Mutating a minibinder against a MutR family positive transcriptional regulator

The target is a MutR family positive transcriptional regulator: MAETNPYDRDGRQFDRVMVAAFHIFKQQWCDPDYDVSEDEKAILSDYLMSIDDWGKFELWIFGNCSRGLPSKMLEVLGMEVLNRTKFYMDIKENRDNVYKVLINISSSLLDRGEEIAAIRFLKILDSVNIMEKNMRDRLLLKLLKARLSYMNGNDGGLEIMKECLHIAKFLDCYDLIHQINKEIEKVTDM

Our starting minibinder, the first reference: MSNNGFPFGGGSPKEPKTEEEYKPFSELDEDELLESIGRSNPEPKDYIKKHPEKMKEAVRSKKK

Structure prediction before any mutation:
């Protein structure tokens, strides 16, 4: 008989997955000093590893709660995301969310000094050719590539990051303005 | 720096019309944060509806 996955939506441990995700989300986006236990981080990684067919919820966890995952796990699951989400099938929602996930994983790996791993995911994002209707994600990919270029000694990278900021301001995208300013601060040490 | 990317499926509870209306995640109270998380993802949204106090506790501010 097949063993029931305790973390599945109907399993006895799914409440623990949801609570851990919310704690890590709080730490990641609201308060970096918010306490999250190693057990809660393990719950998230065990959940994601156990799900073979990722939907909107798994992509949301992986992209928005990534602070709870060690760098090795980001690399392993990041490489698996296309297979687990059926990215190459004509499922627009999965495709759109995969762009957002890989962008966030790339940014997280750069923040952790894992440049080689980040470059791998940035190359994947280039190869999938993000569509015009996903302009936000195209802008963010340009931003992260420019950040990497600047960090590698190419002064023009900062000017490209500032151009990304100008575009967000022109469109009154206040959340993007906030996030792009934070990315610029990472390289200007301000 | 602690920022690990760009949030998606969340944000301010209301779409801001001006820069002054914008609130980053760090400025949201517990109810605003739960509304933001639930707005764009049906699984968390359903769970918050079934267990409102549990999820409010999960995002409650704590002293360091």
């Amino acid at each position: 008989m097949a063993e029931t996955n305790p973390y599945d939506r109907d399993g006895r441990q799914f409440d623990r997955v949801m609570v851990a995700a919310f704690h890590i989300f709080k730490q990641q986006w609201c308060d970096p000093d918010y306490d999250v236990s190693e057990d809660e981080k393990a719950i998230l990684s065990d959940y994601l590893m156990s799900i073979d067919d990722w939907g909107k919820f798994e992509l949301w966890i992986f992209g928005n709660c990534s602070r709870g995952l060690p760098s090795k796990m980001l690399e392993v699951l990041g490489m698996e995301v296309l297979n687990r989400t059926k990215f190459y099938m004509d499922i627009k929602e999965n495709r759109d969310n995969v762009y957002k996930v890989l962008i966030n994983i790339s940014s997280s790996l750069l923040d952790r000094g894992e440049e080689i791993a980040a470059i791998r995911f940035l190359k994947i994002l280039d190869s999938v050719n993000i569509m015009e209707k996903n302009m936000r994600d195209r802008l963010l990919l340009k931003l992260l590539k420019a950040r990497l270029s600047y960090m590698n000694g190419n002064d023009g990278g900062l000017e490209i990051m500032k151009e990304c900021l100008h575009i967000a301001k022109f469109l009154d995208c206040y959340d993007l303005i906030h996030q792009i300013n934070k990315e610029i601060e990472k390289v200007t040490d301000m | 720096m602690s920022n690990n990317g760009f949030p998606f499926g969340g944000g301010s509870p209301k779409e801001p019309k001006t820069e002054e209306e914008y609130k980053p995640f760090s400025e949201l109270d517990e109810d605003e944060l739960l509304e933001s998380i639930g707005r764009s993802n049906p699984e968390p949204k359903d769970y918050i509806k079934k267990h409102p106090e549990k999820m409010k506790e999960a995002v409650r501010s704590k002293k360091k």

All structures and binding effects here are computed rather than measured, and they may be mistaken.

1. We begin with N4L/Y47V/E57M/A58Q. The binder's loop residue N4 rests against target Q28 and S108, while Y47, in helix 2, hydrogen-bonds to target D15 and touches M18. In helix 3, E57 grazes target Y34, and the A58 backbone hydrogen-bonds to target H23 and Y34. The thing to know about this combination is that it greatly weakens the predicted interaction. No reliable pose emerges, so we cannot tell which mutation is responsible.

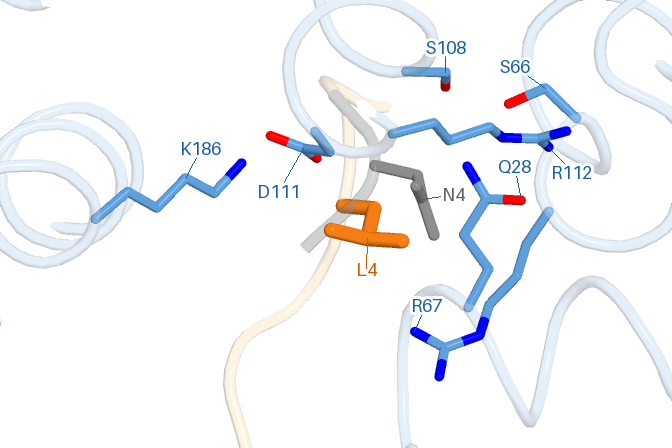
N4L, with the old side chain in gray, the new one in orange, and target residues including Q28, S108 and D111 in blue. Throughout, dashed lines are the polar contacts of just the one model drawn; the text goes by what most predictions agree on, which may be fewer bonds.

2. Next comes P24S/P44K/M55Q/R60N. Loop residue P24 touches target H178, P44 in helix 2 meets target F22 and F57, M55 in helix 3 meets target M18 and F22, and the R60 backbone bonds to target Y34. The predicted verdict: a severely impaired binder. Its placement is uncertain. Polar side chains may suit the greasy surface around target F22 poorly, though no mutation is isolated here.

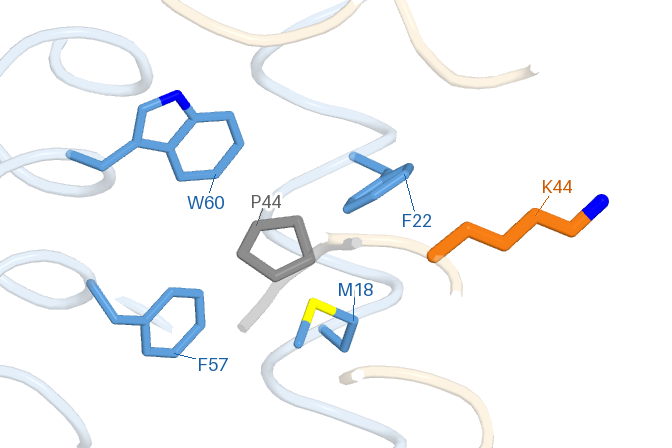
P44K near target M18, F22, F57 and W60, with the variant laid onto the earlier design's pose.

3. I37E changes a helix 1 isoleucine that nestles against target F22, F25 and W60. Seemingly, this variant's predicted affinity is far lower than the reference's. There is no dependable pose to inspect, but the likely reason is that glutamate must give up water to sit among aromatic rings, which offer nothing to balance its charge.

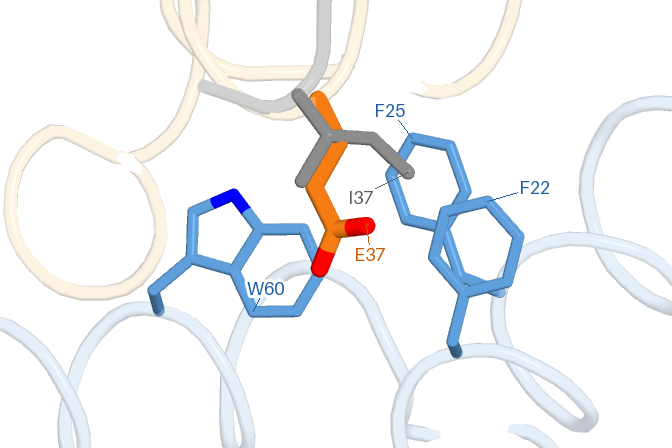
I37E beside target F22, F25 and W60.

4. Now take F8M/L33Y. Loop residue F8 lies among target W60, G63, N64, K100 and V101, and L33 in helix 1 touches target F25 and C30. Versus the reference, this variant is predicted to be about an equally good binder, and it is not carried forward. Methionine fills much the same site and keeps the backbone hydrogen bond to target N64, while tyrosine bonds to the backbone of target F22 and K26. Hydrogen bonds elsewhere come and go, so the changes may balance.

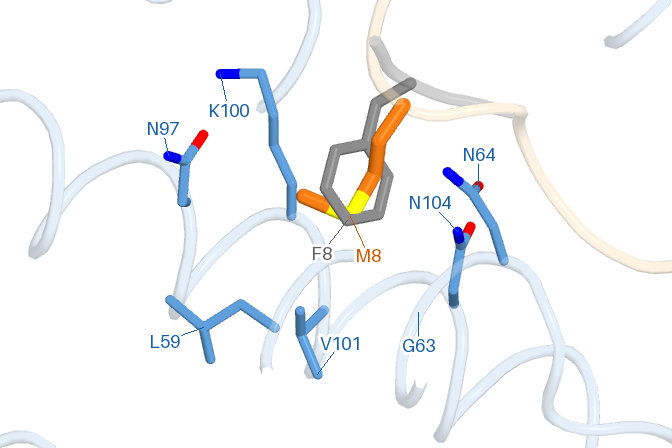
F8M among target G63, N64, N97, K100 and V101.

5. P44G removes the helix 2 proline ring that touches target F22 and F57. This variant's computed binding parallels the reference, which stays. Glycine only brushes target M18 and F22, and hydrogen bonds appear between the binder's long opening loop and target D175, H178 and Q179. Either proline contributes little, or those bonds offset its loss.

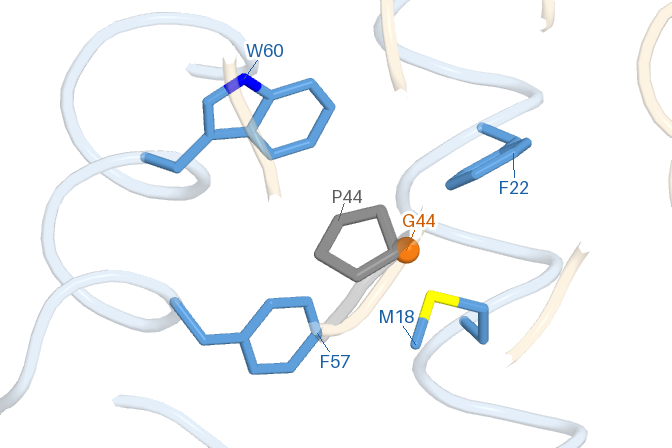
P44G with target M18, F22, F57 and W60.

6. Consider F6L/F8W/E57F/R60Y. Loop residue F6 occupies a pocket lined by target I103, L140, L143 and L144, and F8 sits by target W60 and V101. E57 and the R60 backbone meet target Y34. Adding these mutations should make predicted binding little different, so we keep the reference. The pose shifts: L6 makes only glancing contact, and W8 takes over much of the pocket that F6 leaves. Neither F57 nor Y60 holds a contact. One aromatic ring apparently stands in for another.

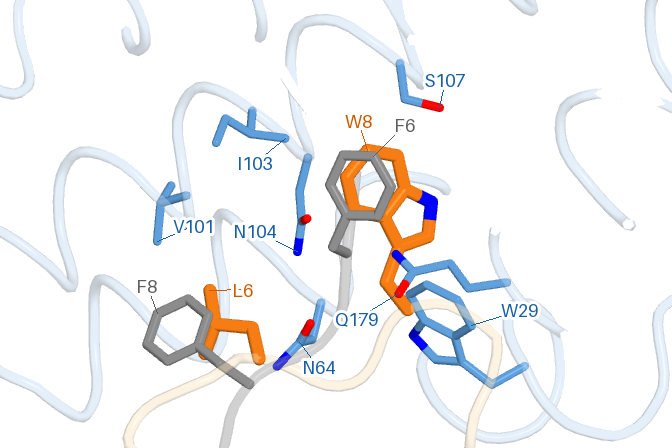
F8W and F6L near target W29, I103, N104 and Q179, with the old binder laid onto the new pose.

7. V59Y alters a helix 3 valine that touches target F22 and bonds through its backbone to target K26. The thing to know about V59Y is that it weakens the modelled interaction. Tyrosine keeps those contacts, but binder I48 loses target F22, and binder A58 loses its bond to target Y34. The larger ring may disturb its neighbours' fit.

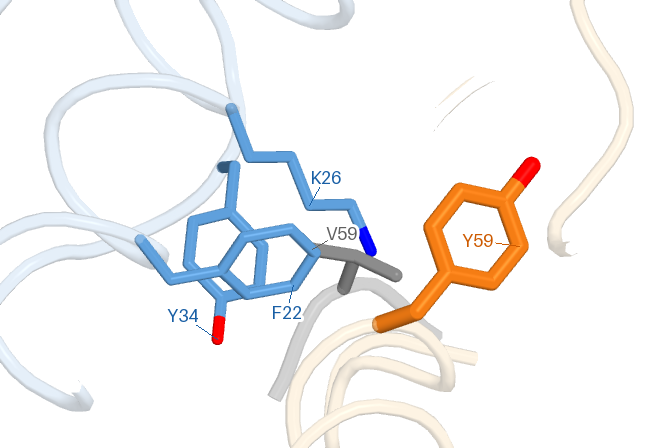
V59Y with target F22, K26 and Y34.

8. F6V/I37N/Y47F/K54H changes F6 in its hydrophobic pocket, I37 on the target's aromatic patch, and Y47 and helix 3's K54, which hold target D15 by a hydrogen bond and a salt bridge respectively. The computed verdict: a much impaired binder. No trustworthy pose results. Given I37E, a polar residue at position 37 is a reasonable suspect, but the other mutations could contribute.

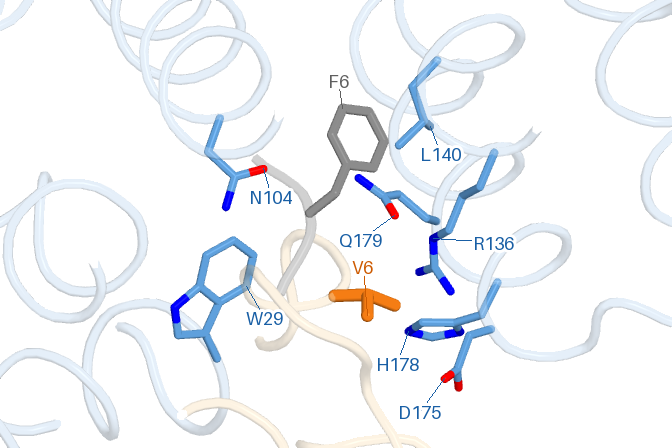
F6V near target W29, N104, R136, L140 and Q179.

9. E19P replaces a loop glutamate lying against target Y174. Seemingly, this variant's predicted affinity is higher, and it becomes the reference. Proline touches the same tyrosine, and binder F6 loses target L144, so the contacts do not explain the gain. Proline may stiffen the loop in a suitable shape.

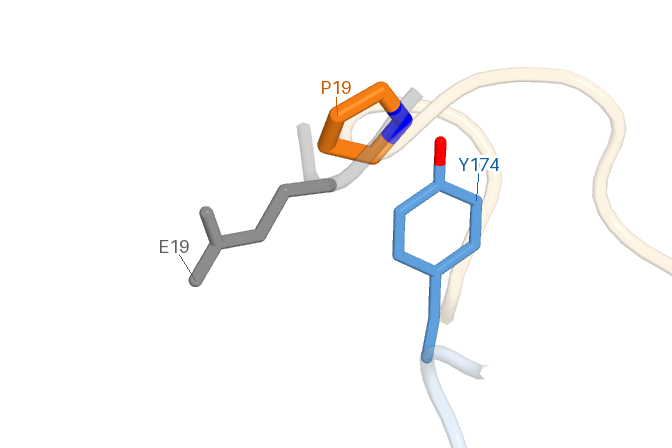
E19P beside target Y174.

10. On that background we try F25L/P44V. The binder's F25, in a loop, touches the target's F25, W29 and C30, while P44 now meets target M18, F22, F57 and W60. Versus the reference, this variant is predicted to be the stronger binder, and both mutations are carried forward. L25 keeps target F25 and W29, and V44 keeps target F22, F57 and W60. Nearby, binder S40 gains a hydrogen bond to target W60, N41 one to the backbone of target K56, and E43 a salt bridge to target R9. This stretch may seat better, although neither mutation can take the credit alone.

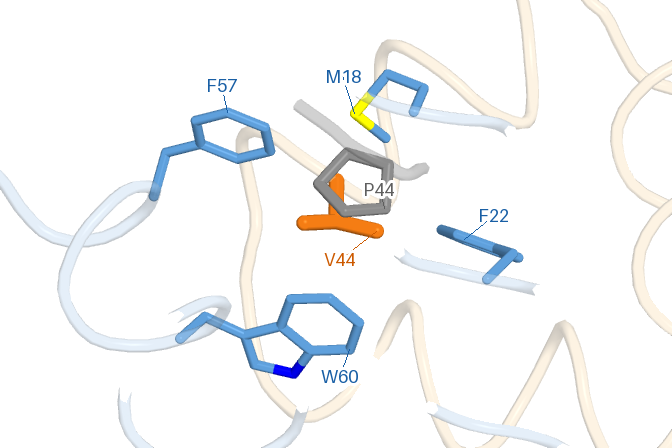
P44V with target M18, F22, F57 and W60.

11. Next is L25A/S26N/E57I/V59I. L25 touches target F25 and W29, its neighbour S26 touches target C30, E57 grazes target Y34, and V59 meets target F22 and K26. This variant's modelled binding underperforms the reference. A25 reaches only target C30, N26 and I59 make faint contact, and I57 has no lasting partner. Binder Y22 also loses its bond to target D175. Poorer coverage of the target's aromatic rings is a plausible cause.

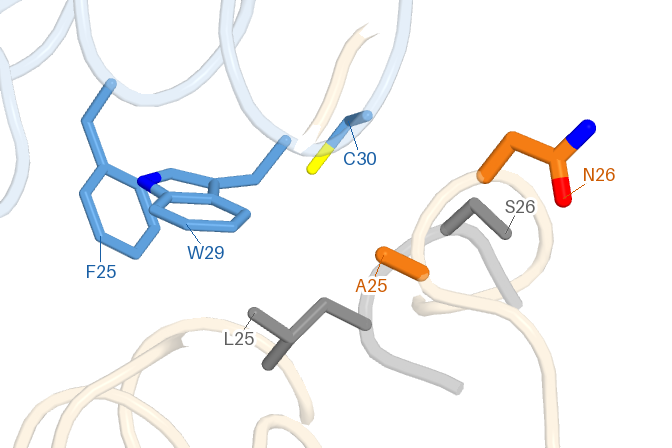
L25A and S26N beside target F25, W29 and C30.

12. In N4S/F8Y/I37V/V59T, the outgoing N4 meets target Q28 and S108, F8 lies by target G63, N64, K100 and V101, and both I37 and V59 touch target F22. Adding these mutations should make predicted binding far weaker. S4 gains a hydrogen bond to target D111 and Y8 one to the backbone of target L59, but V37 and T59 both lose target F22. The new polar contacts apparently cannot repay the lost hydrophobic packing.

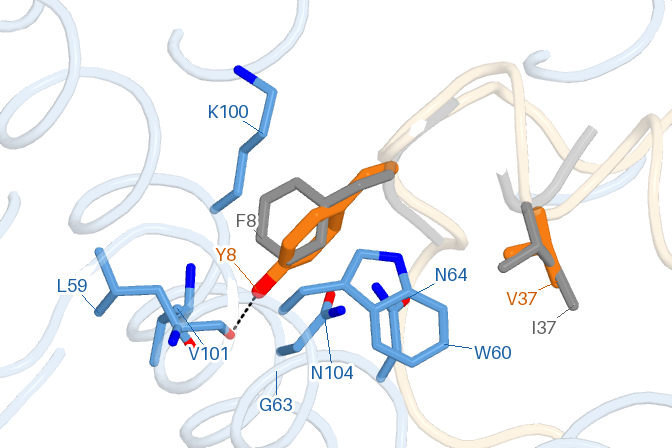
F8Y and I37V with target L59, W60, N64, K100 and V101.

13. L33V/I48W changes L33, which touches target C30, and I48 in helix 2, which touches target F22. The thing to know about this pair is that it sharply weakens the predicted interaction. V33 keeps target C30 and adds target F25, whereas W48 lies on target M18 and V19 instead of F22. Binder V44 loses target F22 too. Tryptophan's bulk may unseat helix 2, though we cannot exclude an effect of L33V.

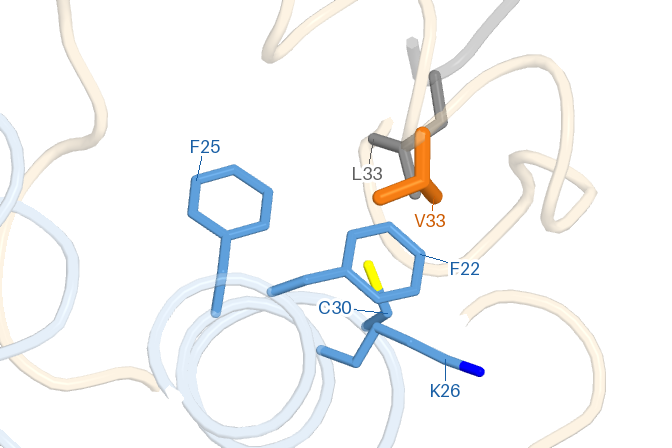
L33V near target F22, F25, K26 and C30.

14. Now S2Q/F6Y/F8S/A58I. The backbones of S2 and A58 bond to target R67 and Y34 respectively, F6 fills the pocket at target I103 and L140, and F8 sits by target N64 and V101. The predicted verdict: an impaired binder. Q2 finds target W29, and I58 finds target V19, F22 and H23, but Y6 merely skims target N64 and D175, and S8 holds nothing steadily. Vacating both phenylalanine sites probably outweighs the additions.

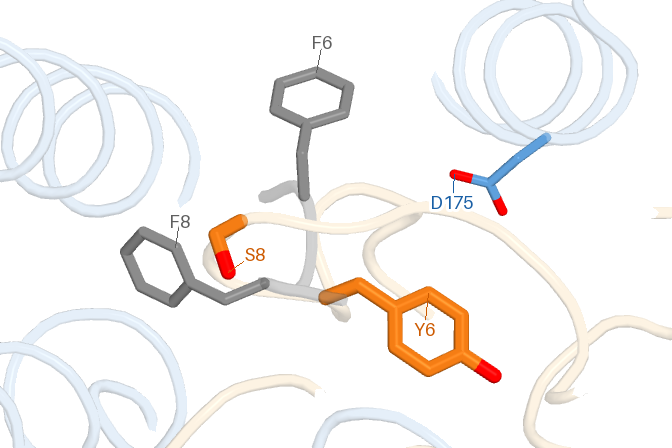
F6Y and F8S with target D175, the old binder laid onto the new pose.

15. F8L/V44I/Y47D/I48E changes F8, beside target V101, along with a face of helix 2. There, V44 meets target F22, F57 and W60, Y47 meets target F14, D15 and M18, and I48 meets target F22. Seemingly, this variant's computed affinity is far lower than the reference's. It has no convincing pose. Aspartate near target D15 and glutamate against target F22 both look unfavorable, but their effects cannot be separated from the rest.

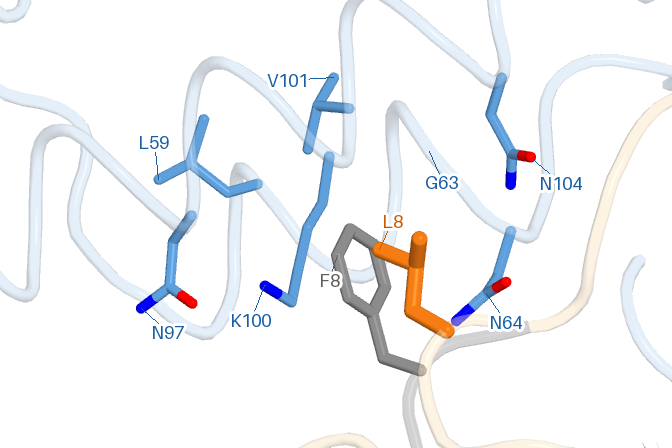
F8L among target G63, N64, K100 and V101.

16. With G5S/Y47F, we change a loop glycine that brushes target W29, N104, S107 and Q179, and the tyrosine that hydrogen-bonds to target D15. This variant's predicted binding parallels the reference, and we leave it aside. S5 bonds to target E183 and K186, while F47 still lies against target F14, D15 and M18 without the hydrogen bond. The ring may matter more than its hydroxyl, unless serine is compensating.

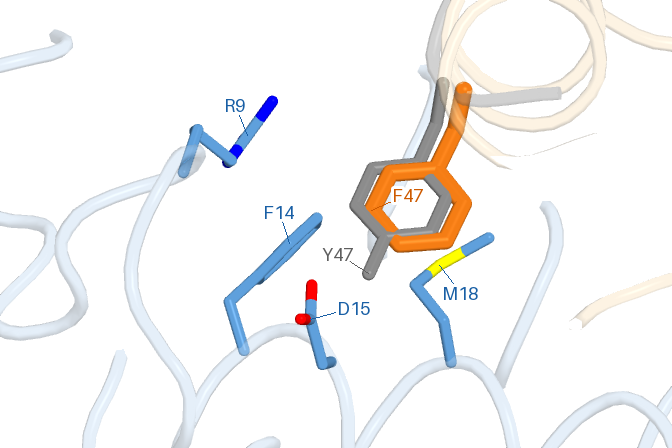
Y47F with target R9, F14, D15 and M18.

17. K54M replaces the lysine that forms a salt bridge with target D15 and touches target V19. Adding K54M should make predicted binding essentially no different, so lysine stays. Methionine rests on target M18 and V19, suggesting that nonpolar contact can substitute for this charge pair.

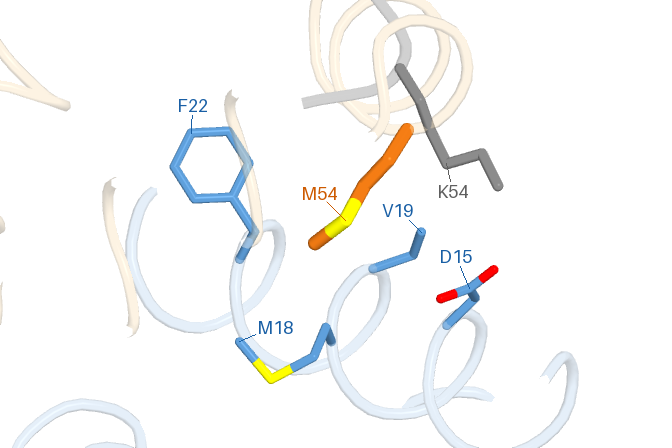
K54M beside target D15, M18, V19 and F22.

18. In G9S/P13A/E43I/K49E, the loop residues G9 and P13 and helix 2's K49 have no persistent target contact, while E43, also in helix 2, forms a salt bridge with target R9. Versus the reference, this variant is predicted to be the stronger binder, and we keep all its mutations. I43 lies against target R9 and F57, and the other new residues remain without steady partners. Isoleucine may extend the hydrophobic face, but changes in loop flexibility or charge could also contribute.

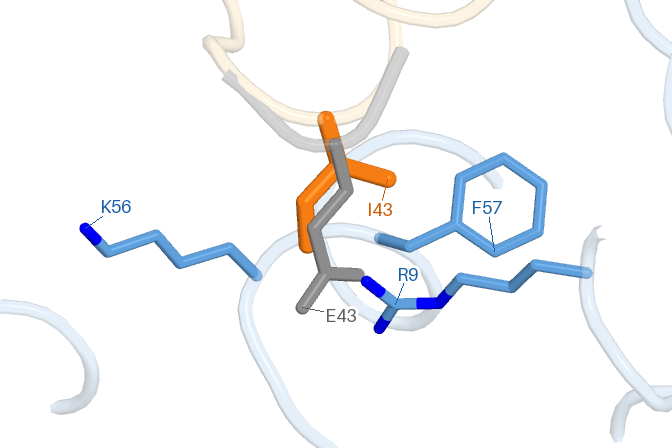
E43I with target R9, K56 and F57.

The best design overall carries G9S/P13A/E19P/F25L/E43I/P44V/K49E and is predicted to bind far better than the start, with a confidently modelled interface: MSNNGFPFSGGSAKEPKTPEEYKPLSELDEDELLESIGRSNPIVKDYIEKHPEKMKEAVRSKKK

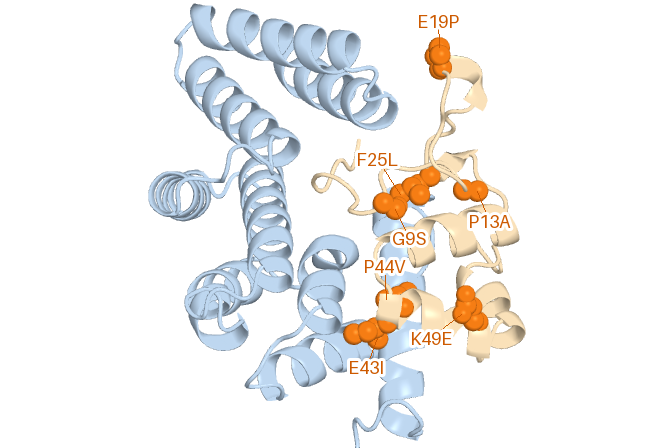
The whole final complex, with the target in pale blue, the binder in pale orange, and side chains that differ from the start as orange spheres.

So what does this target want? The predictions favor closely fitting hydrophobic side chains over its aromatic surface of F22, F25, W29, F57 and W60. The binder supplies L25, L34, I37, I43, V44, I48, M55 and V59. The clearest evidence is for isoleucine over glutamate at 37 and valine over tyrosine at 59, since those changes are tested alone. L25, I43 and V44 are favored only as parts of combinations.

In the binder's long loop, the predictions favor an aromatic ring in the pocket around target I103 and L140, here F6, along with a sizeable nonpolar residue such as phenylalanine or methionine at 8, and proline at 19 against target Y174. Near target D15 and M18 there is more freedom: binder position 47 appears to accept tyrosine or phenylalanine, and 54 lysine or methionine.

The predictions argue against charge at binder position 37 and a bulky ring at 59. More tentatively, because the mutations come in groups, they disfavor acids at 47 and 48, tryptophan at 48, alanine at 25, vacating both phenylalanine sites in the loop, and trading contact with target F22 for extra hydrogen bonds.